Client: This site on a Lon N-terminal domain-containing protein from Cyanophyceae mixes greasy helical surfaces with charged side chains. How does an 82-residue minibinder cover the first while accommodating the second?

The target: MENVTETPLLSPKGTFPATVVKVIDDYKLVMNRGEQNGIREGQRMMVYRIDDEEILDPHTGESLGFLELVRGTGRIIFVQDKISIIESDKKPDIDLNKLSYLVVEYLQKPRELSELSYIPPLTPSGIEYLAKKELQSNRERELKSMIDKLGERLPFENPQVGDLVKPI

The starting binder: SLEELEKREDELLAEIQRLLNGIEKGHDLLDAKLIDLKLNKFSGEERKKKEKDIKELREKIKKALEKLQETIKEYKEVAAAQ

A model of the two together, with the target as the first chain:
Amino acid sequence: MENVTETPLLSPKGTFPATVVKVIDDYKLVMNRGEQNGIREGQRMMVYRIDDEEILDPHTGESLGFLELVRGTGRIIFVQDKISIIESDKKPDIDLNKLSYLVVEYLQKPRELSELSYIPPLTPSGIEYLAKKELQSNRERELKSMIDKLGERLPFENPQVGDLVKPI
Amino acid sequence: SLEELEKREDELLAEIQRLLNGIEKGHDLLDAKLIDLKLNKFSGEERKKKEKDIKELREKIKKALEKLQETIKEYKEVAAAQ
Repeated sequence: MENVTETPLLSPKGTFPATVVKVIDDYKLVMNRGEQNGIREGQRMMVYRIDDEEILDPHTGESLGFLELVRGTGRIIFVQDKISIIESDKKPDIDLNKLSYLVVEYLQKPRELSELSYIPPLTPSGIEYLAKKELQSNRERELKSMIDKLGERLPFENPQVGDLVKPI
Repeated sequence: SLEELEKREDELLAEIQRLLNGIEKGHDLLDAKLIDLKLNKFSGEERKKKEKDIKELREKIKKALEKLQETIKEYKEVAAAQ
């Protein structure tokens, strides 16, 4: 049985929106458009779903349409005749000003012989030294984590078969 | 173009990661050299040679840190242009 009455996706040229037909994982989706539809590697796509709540103008009653609920964006990484694969390209939001500041504050400190293998006494001042050292170690780990995240991509948000795809 | 900016962004990211890794390895090596001086009683010319090696390593680490700061600044500029 055909299930295309609500979303006519089947023009001769394979117009958009396209449809996700397989979820490989949260980072890679298969859509029902390929080389026959002019799909090229590197093309950017938005993956979304149409909300079922109609939005009305509260003063006129005019239908304003339905919200597009974005699942993410991606790029075409592989193309076959009738299908293609979209890979997520969303990047984490990283505070680059904080990154610059942490480099200055926590990587520029000179390392000194007297600080290596130092075991402070179990006095209030010695305990305070250990707490300060642990805090600095935590900040250095934060810096590395931020830099590693610059190279990461975020997954699509709950991608499902039937989600829609359009170029952006 | 956007494609050129994305390529530059990727290049800068790779450089940032390379520099951080190199600084971390430099710090590890510096610690090892400092511990060597602490645990052994080198004297005279031998100690001076080891201290010179440490000074040169500190300078290399400092230069790498300066380059990292410059590279992050450029990364920020390229990212803001997109």

Consultant: We can compare each mutant with the reference, meaning the best binder so far. All structures and binding outcomes here are computational estimates, and none has been measured.

Client: What would you expect from tryptophan in place of the binder's Lys38 and asparagine in place of its Ile72?

Consultant: Expect much weaker binding. In the reference, Lys38 rests against target Leu113 and hydrogen-bonds to the Leu116 backbone, while Ile72 meets target Leu99. The mutant has no reliable modelled placement, and either replacement could be responsible.

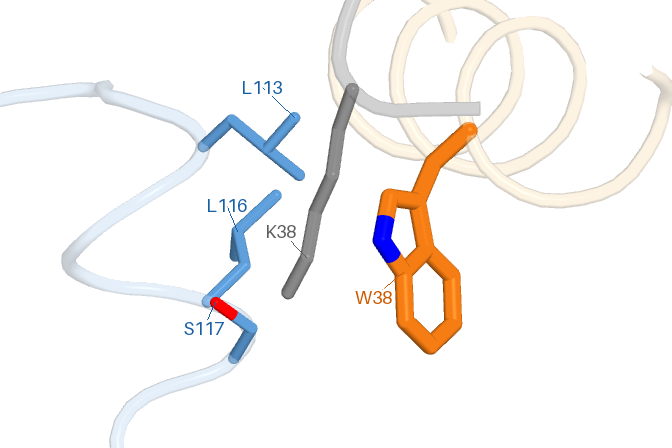
Tryptophan (orange) in place of Lys38 (gray), with target Leu113, Leu116 and Ser117 in blue. The close-ups each come from a single predicted structure, whose polar contacts are dashed; some don't hold up in repeat predictions, and the text doesn't count them.

Client: Is binding lost with isoleucine in place of Asp31?

Consultant: Yes, predicted binding declines. Asp31 forms a salt bridge with target Arg111, which isoleucine cannot do. That plausibly explains the loss, though the mutant's placement is uncertain.

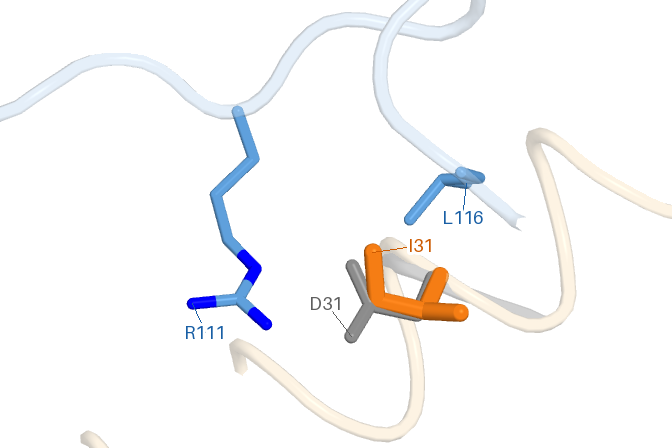
Isoleucine in place of Asp31, overlaid on the reference pose, with target Arg111 and Leu116.

Client: Do alanine in place of Arg58 and glutamine in place of Lys76 reduce affinity?

Consultant: Yes, predicted affinity falls sharply. Arg58 hydrogen-bonds to the backbone of target Arg111, and Lys76 lies against target Leu96 while bonding to Asn97. Without a trustworthy mutant structure, I cannot say which contacts survive.

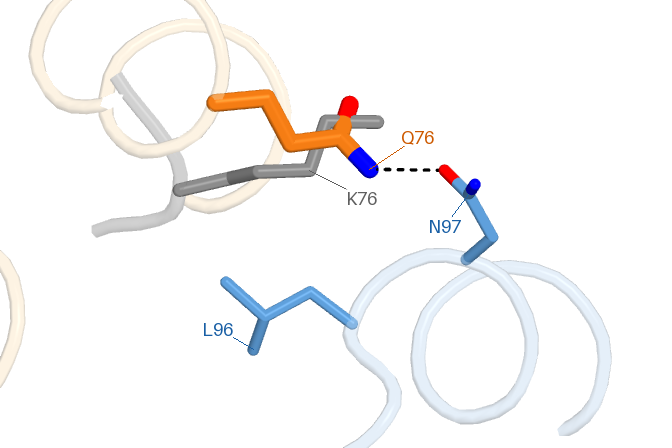
Glutamine in place of Lys76, with target Leu96 and Asn97.

Client: What would you expect from phenylalanine in place of Leu20?

Consultant: Expect much stronger binding. Leucine touches target Lys144 and Ile147; the ring keeps both and reaches Leu107 and Leu143, probably filling a hydrophobic space more completely. Binder Gln17 gains a hydrogen bond to the target's Ile147 backbone, although binder Glu24 loses its salt bridge to Lys144. This becomes the reference.

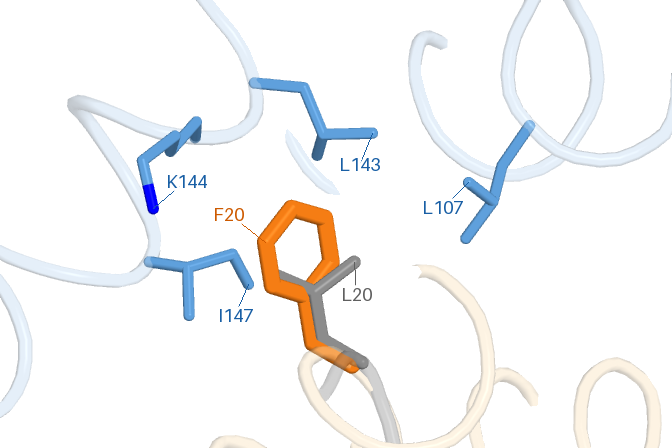
Phenylalanine in place of Leu20, with target Leu107, Leu143, Lys144 and Ile147.

Client: Is binding lost with valine in place of Ala79?

Consultant: No, it's predicted to be preserved. Neither side chain makes steady target contact from this spot on the second helix. The reference keeps alanine.

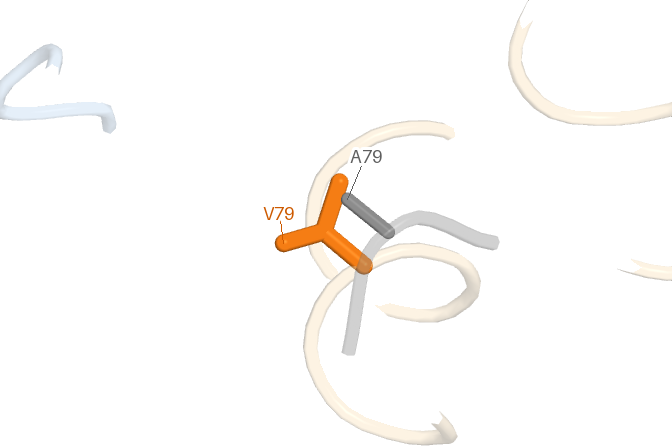
Valine in place of Ala79, with no target residue close enough to draw.

Client: Do leucine in place of Ile16 and aspartate in place of His27 reduce affinity?

Consultant: No, computed affinity seems steady, and neither is kept. Both residues at 16 only graze the target. His27 touches target Leu107 and hydrogen-bonds to Arg111; aspartate forms a salt bridge with that arginine, but binder Asp31 loses its own, suggesting an even trade.

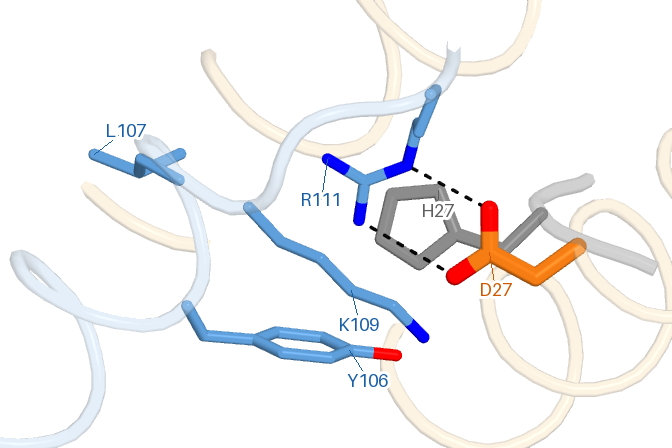
Aspartate in place of His27, with target Tyr106, Leu107, Lys109 and Arg111.

Client: What would you expect from glutamine in place of Glu6 and tryptophan in place of His27?

Consultant: Expect weaker binding, likely. The salt bridge from Glu6 to target Arg75 becomes a hydrogen bond. Tryptophan still leans on target Arg111 but loses histidine's hydrogen bond and its Leu107 contact. Either replacement could account for the decline.

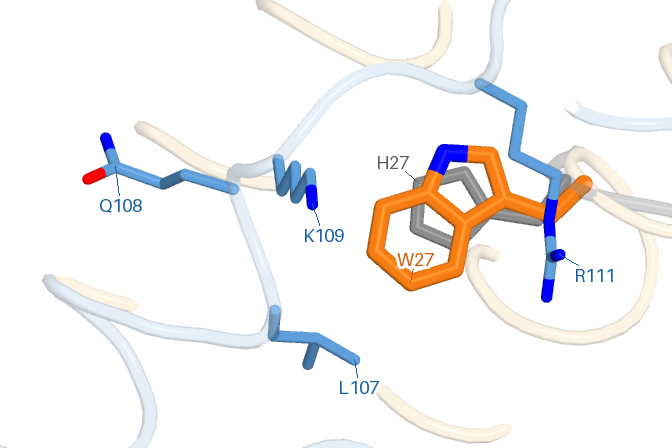
Tryptophan in place of His27, with target Leu107, Gln108, Lys109 and Arg111.

Client: Is binding lost with arginine in place of Lys38 and asparagine in place of Leu68?

Consultant: Yes, predicted binding declines steeply. Arginine retains lysine's target partners, Leu113 and Leu116, whereas asparagine gives up leucine's contact with target Val103. I suspect that lost hydrophobic contact, though the pair cannot establish it.

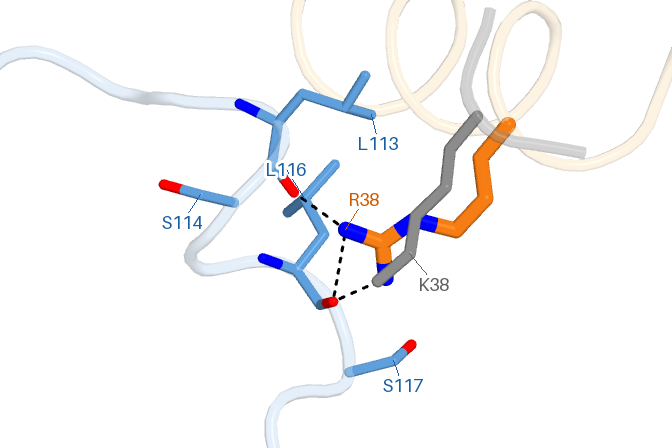
Arginine in place of Lys38, with target Leu113, Ser114, Leu116 and Ser117.

Client: Do valine in place of His27 and alanine in place of Arg58 reduce affinity?

Consultant: Yes, modelled affinity drops greatly. Both original side chains hydrogen-bond to target Arg111, and neither new one can. That may be the cause, but no dependable mutant structure emerges.

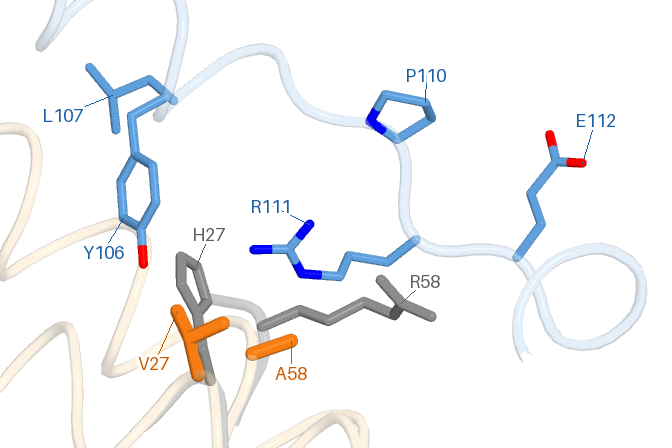
Valine in place of His27 and alanine in place of Arg58, with target Tyr106, Leu107, Pro110, Arg111 and Glu112.

Client: What would you expect from isoleucine in place of Glu9 and serine in place of Gln17?

Consultant: Expect weaker binding. Glu9 pairs with target Lys91, and Gln17 bonds to the target's Ile147 backbone; their replacements merely brush those partners. Isoleucine lacks the charge and serine probably lacks the reach, so both may contribute.

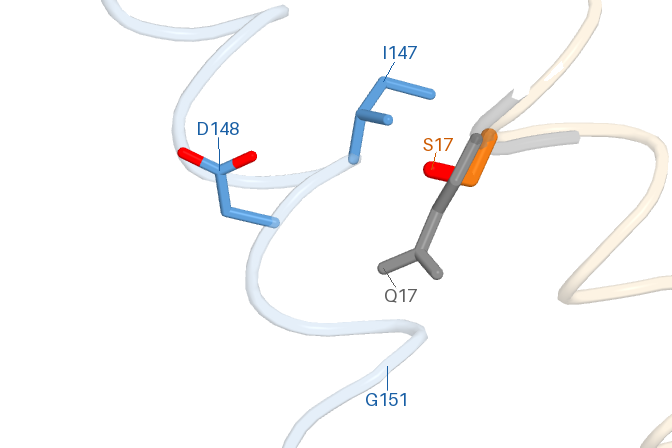
Serine in place of Gln17, with target Ile147, Asp148 and Gly151.

Client: Is binding lost with glutamine in place of Arg58 and leucine in place of Ile72?

Consultant: No, predicted binding holds. Glutamine loses the backbone bond to target Arg111, so that bond appears dispensable here. Leucine keeps the contact with target Leu99 and adds Ser100. The reference stands.

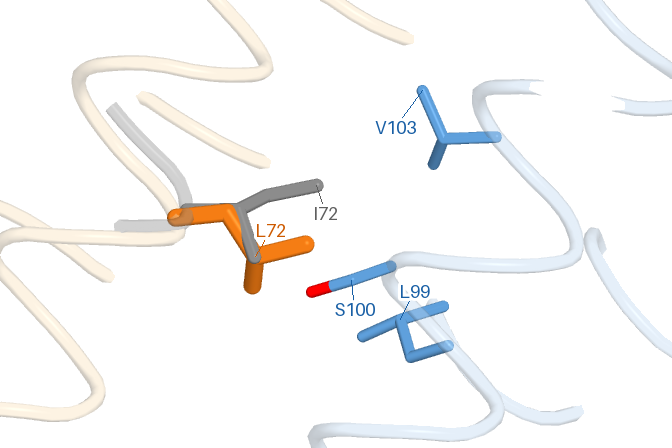
Leucine in place of Ile72, with target Leu99, Ser100 and Val103.

Client: Does phenylalanine in place of Leu34 reduce affinity?

Consultant: No, computed affinity seems steady. Both side chains cover target Leu113 and Leu116, with the ring exchanging Arg111 for Glu112. Leucine apparently suffices for this patch, and it stays.

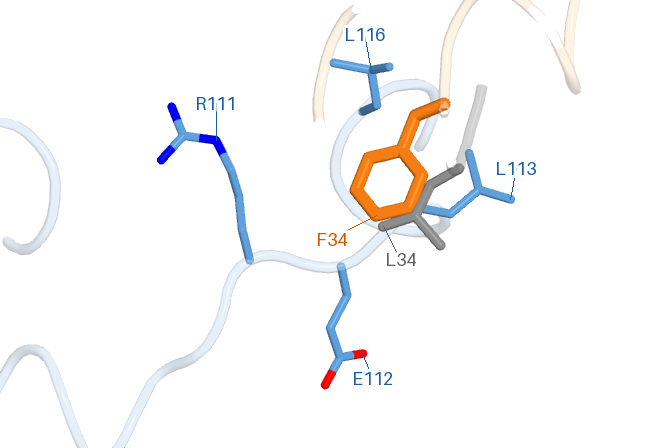
Phenylalanine in place of Leu34, with target Arg111, Glu112, Leu113 and Leu116.

Client: What would you expect from alanine in place of Leu13?

Consultant: Expect stronger binding, probably. Leucine sits against target Leu150 and Gly151, while alanine hardly reaches Leu150. However, binder Asp10 gains a salt bridge to target Lys91, and binder Ile16 and Gln17 settle against target Leu150 and Ile147, respectively. Less bulk may let the first helix seat better. This is the new reference.

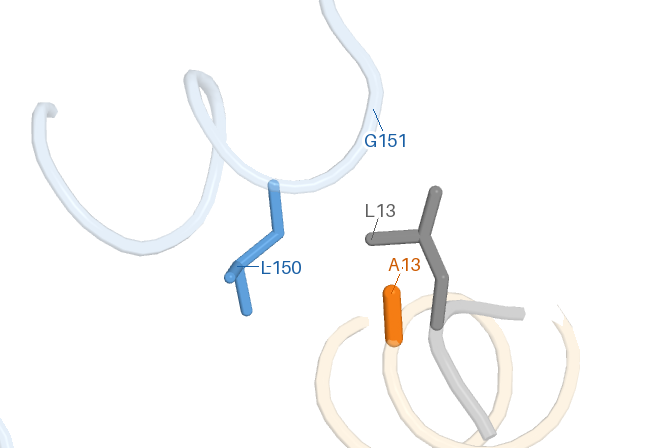
Alanine in place of Leu13, with target Leu150 and Gly151.

Client: Is binding lost with tyrosine in place of Ala13 and glutamine in place of His27?

Consultant: Yes, predicted binding declines. Glutamine preserves histidine's contacts with target Arg111. Tyrosine reaches target Leu150 and Gly151, but binder Asp10 loses its salt bridges to target Lys91 and Arg153, and binder Gln17 loses its hydrogen bond. That fits crowding at 13 without proving it.

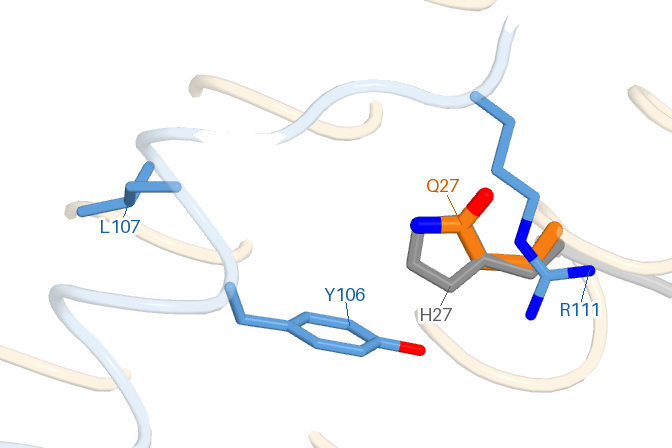
Glutamine in place of His27, with target Tyr106, Leu107 and Arg111.

Client: Do valine in place of Ile72 and tryptophan in place of Tyr75 reduce affinity?

Consultant: No, modelled affinity is about the same. Valine retains target Leu99 and Ser100 while missing Val103, and tryptophan covers target Leu96 and Leu150 as tyrosine does. Neither is carried forward.

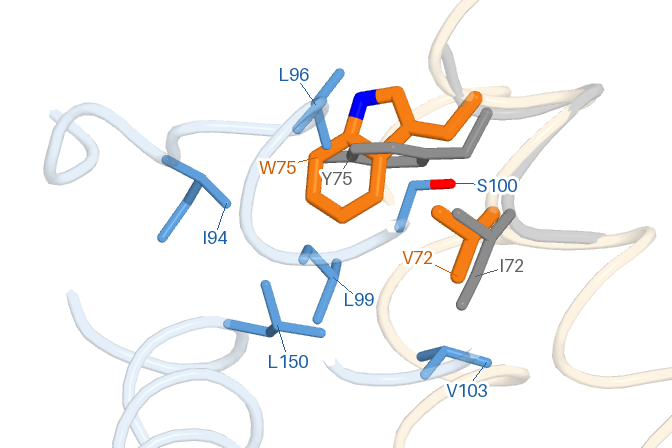
Valine in place of Ile72 and tryptophan in place of Tyr75, with target Ile94, Leu96, Leu99, Ser100, Val103 and Leu150.

Client: What would you expect from leucine in place of Ile16 and aspartate in place of Leu30?

Consultant: Expect far weaker binding. Ile16 contacts target Leu150 and Leu30 lies along target Arg111; the mutant cannot be placed reliably. Since leucine at 16 is tolerated in an earlier pair, charge at the hydrophobic position 30 is the likelier cause.

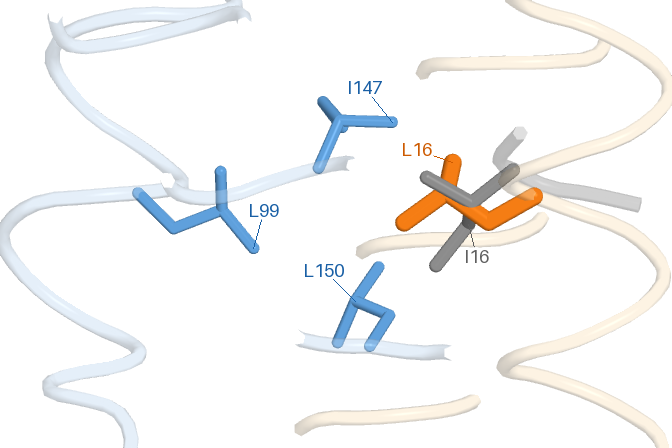
Leucine in place of Ile16, with target Leu99, Ile147 and Leu150.

Client: Is binding lost with tyrosine in place of His27 and glycine in place of Leu65?

Consultant: No, predicted binding improves, and both enter the reference. Tyrosine gives up the hydrogen bond to target Arg111 but stays against it and adds Tyr106. Glycine nearly abandons target Leu107, which binder Ile23 now meets, while binder Phe20 also reaches Tyr106. Clustered aromatic rings may help, but neither replacement can take sole credit.

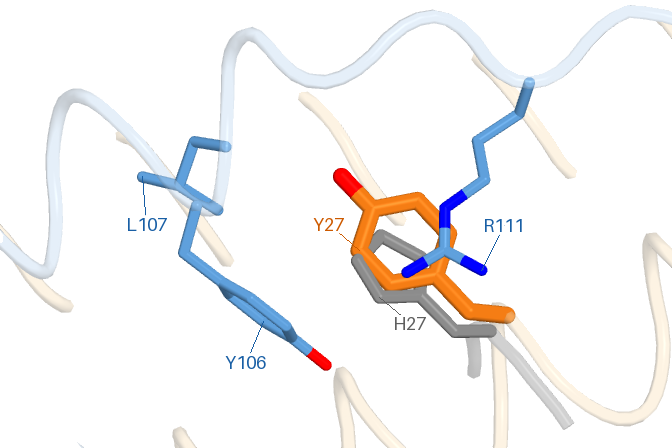
Tyrosine in place of His27, with target Tyr106, Leu107 and Arg111.

Client: Do phenylalanine in place of Tyr27 and arginine in place of Lys62 reduce affinity?

Consultant: No, computed affinity seems steady. Phenylalanine keeps target Tyr106 and Arg111, suggesting the hydroxyl matters little, although binder Asp31 loses its salt bridge. Neither residue at 62 steadily engages the target. The reference is unchanged.

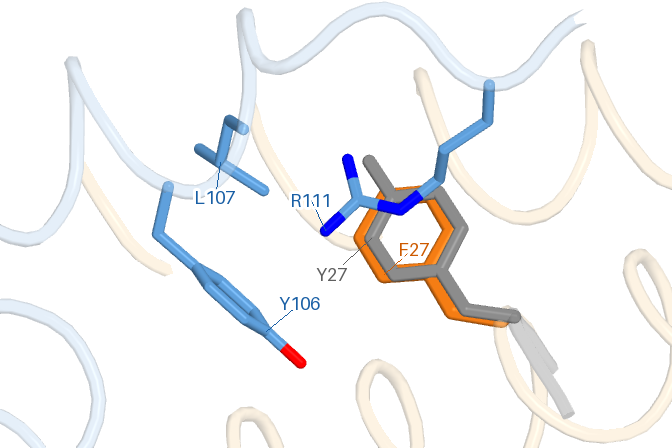
Phenylalanine in place of Tyr27, with target Tyr106, Leu107 and Arg111.

Client: Which design comes out best?

Consultant: The one carrying Ala13, Phe20, Tyr27 and Gly65, predicted to bind far better than the start: SLEELEKREDELAAEIQRLFNGIEKGYDLLDAKLIDLKLNKFSGEERKKKEKDIKELREKIKKAGEKLQETIKEYKEVAAAQ

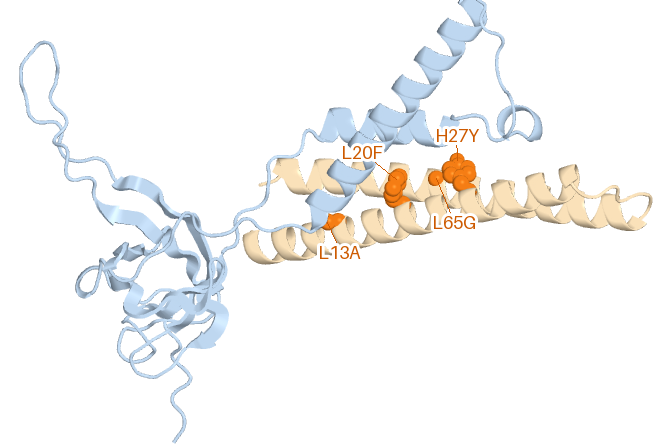
The final complex, with the target pale blue, the binder pale orange and the changed side chains as orange spheres.

Client: So what does this target want from a binder?

Consultant: On the binder's first helix, the predictions favor phenylalanine at 20, against target Tyr106, Leu143 and Ile147, and a small residue at 13. Tyrosine or phenylalanine suits 27, at least alongside Gly65. They also favor keeping hydrophobic side chains at 30, 34, 68 and 72, and an aromatic one at 75.

Around that core, they favor acids at binder positions 6, 9, 10 and 31, facing target Arg75, Lys91, Arg153 and Arg111, with hydrogen bonds from binder Gln17, Lys38 and Lys76. They discourage isoleucine at 31 and bulk at 13. Aspartate at 30, asparagine at 68 or 72, and alanine at 58 also look worth avoiding, though that evidence comes only from paired replacements.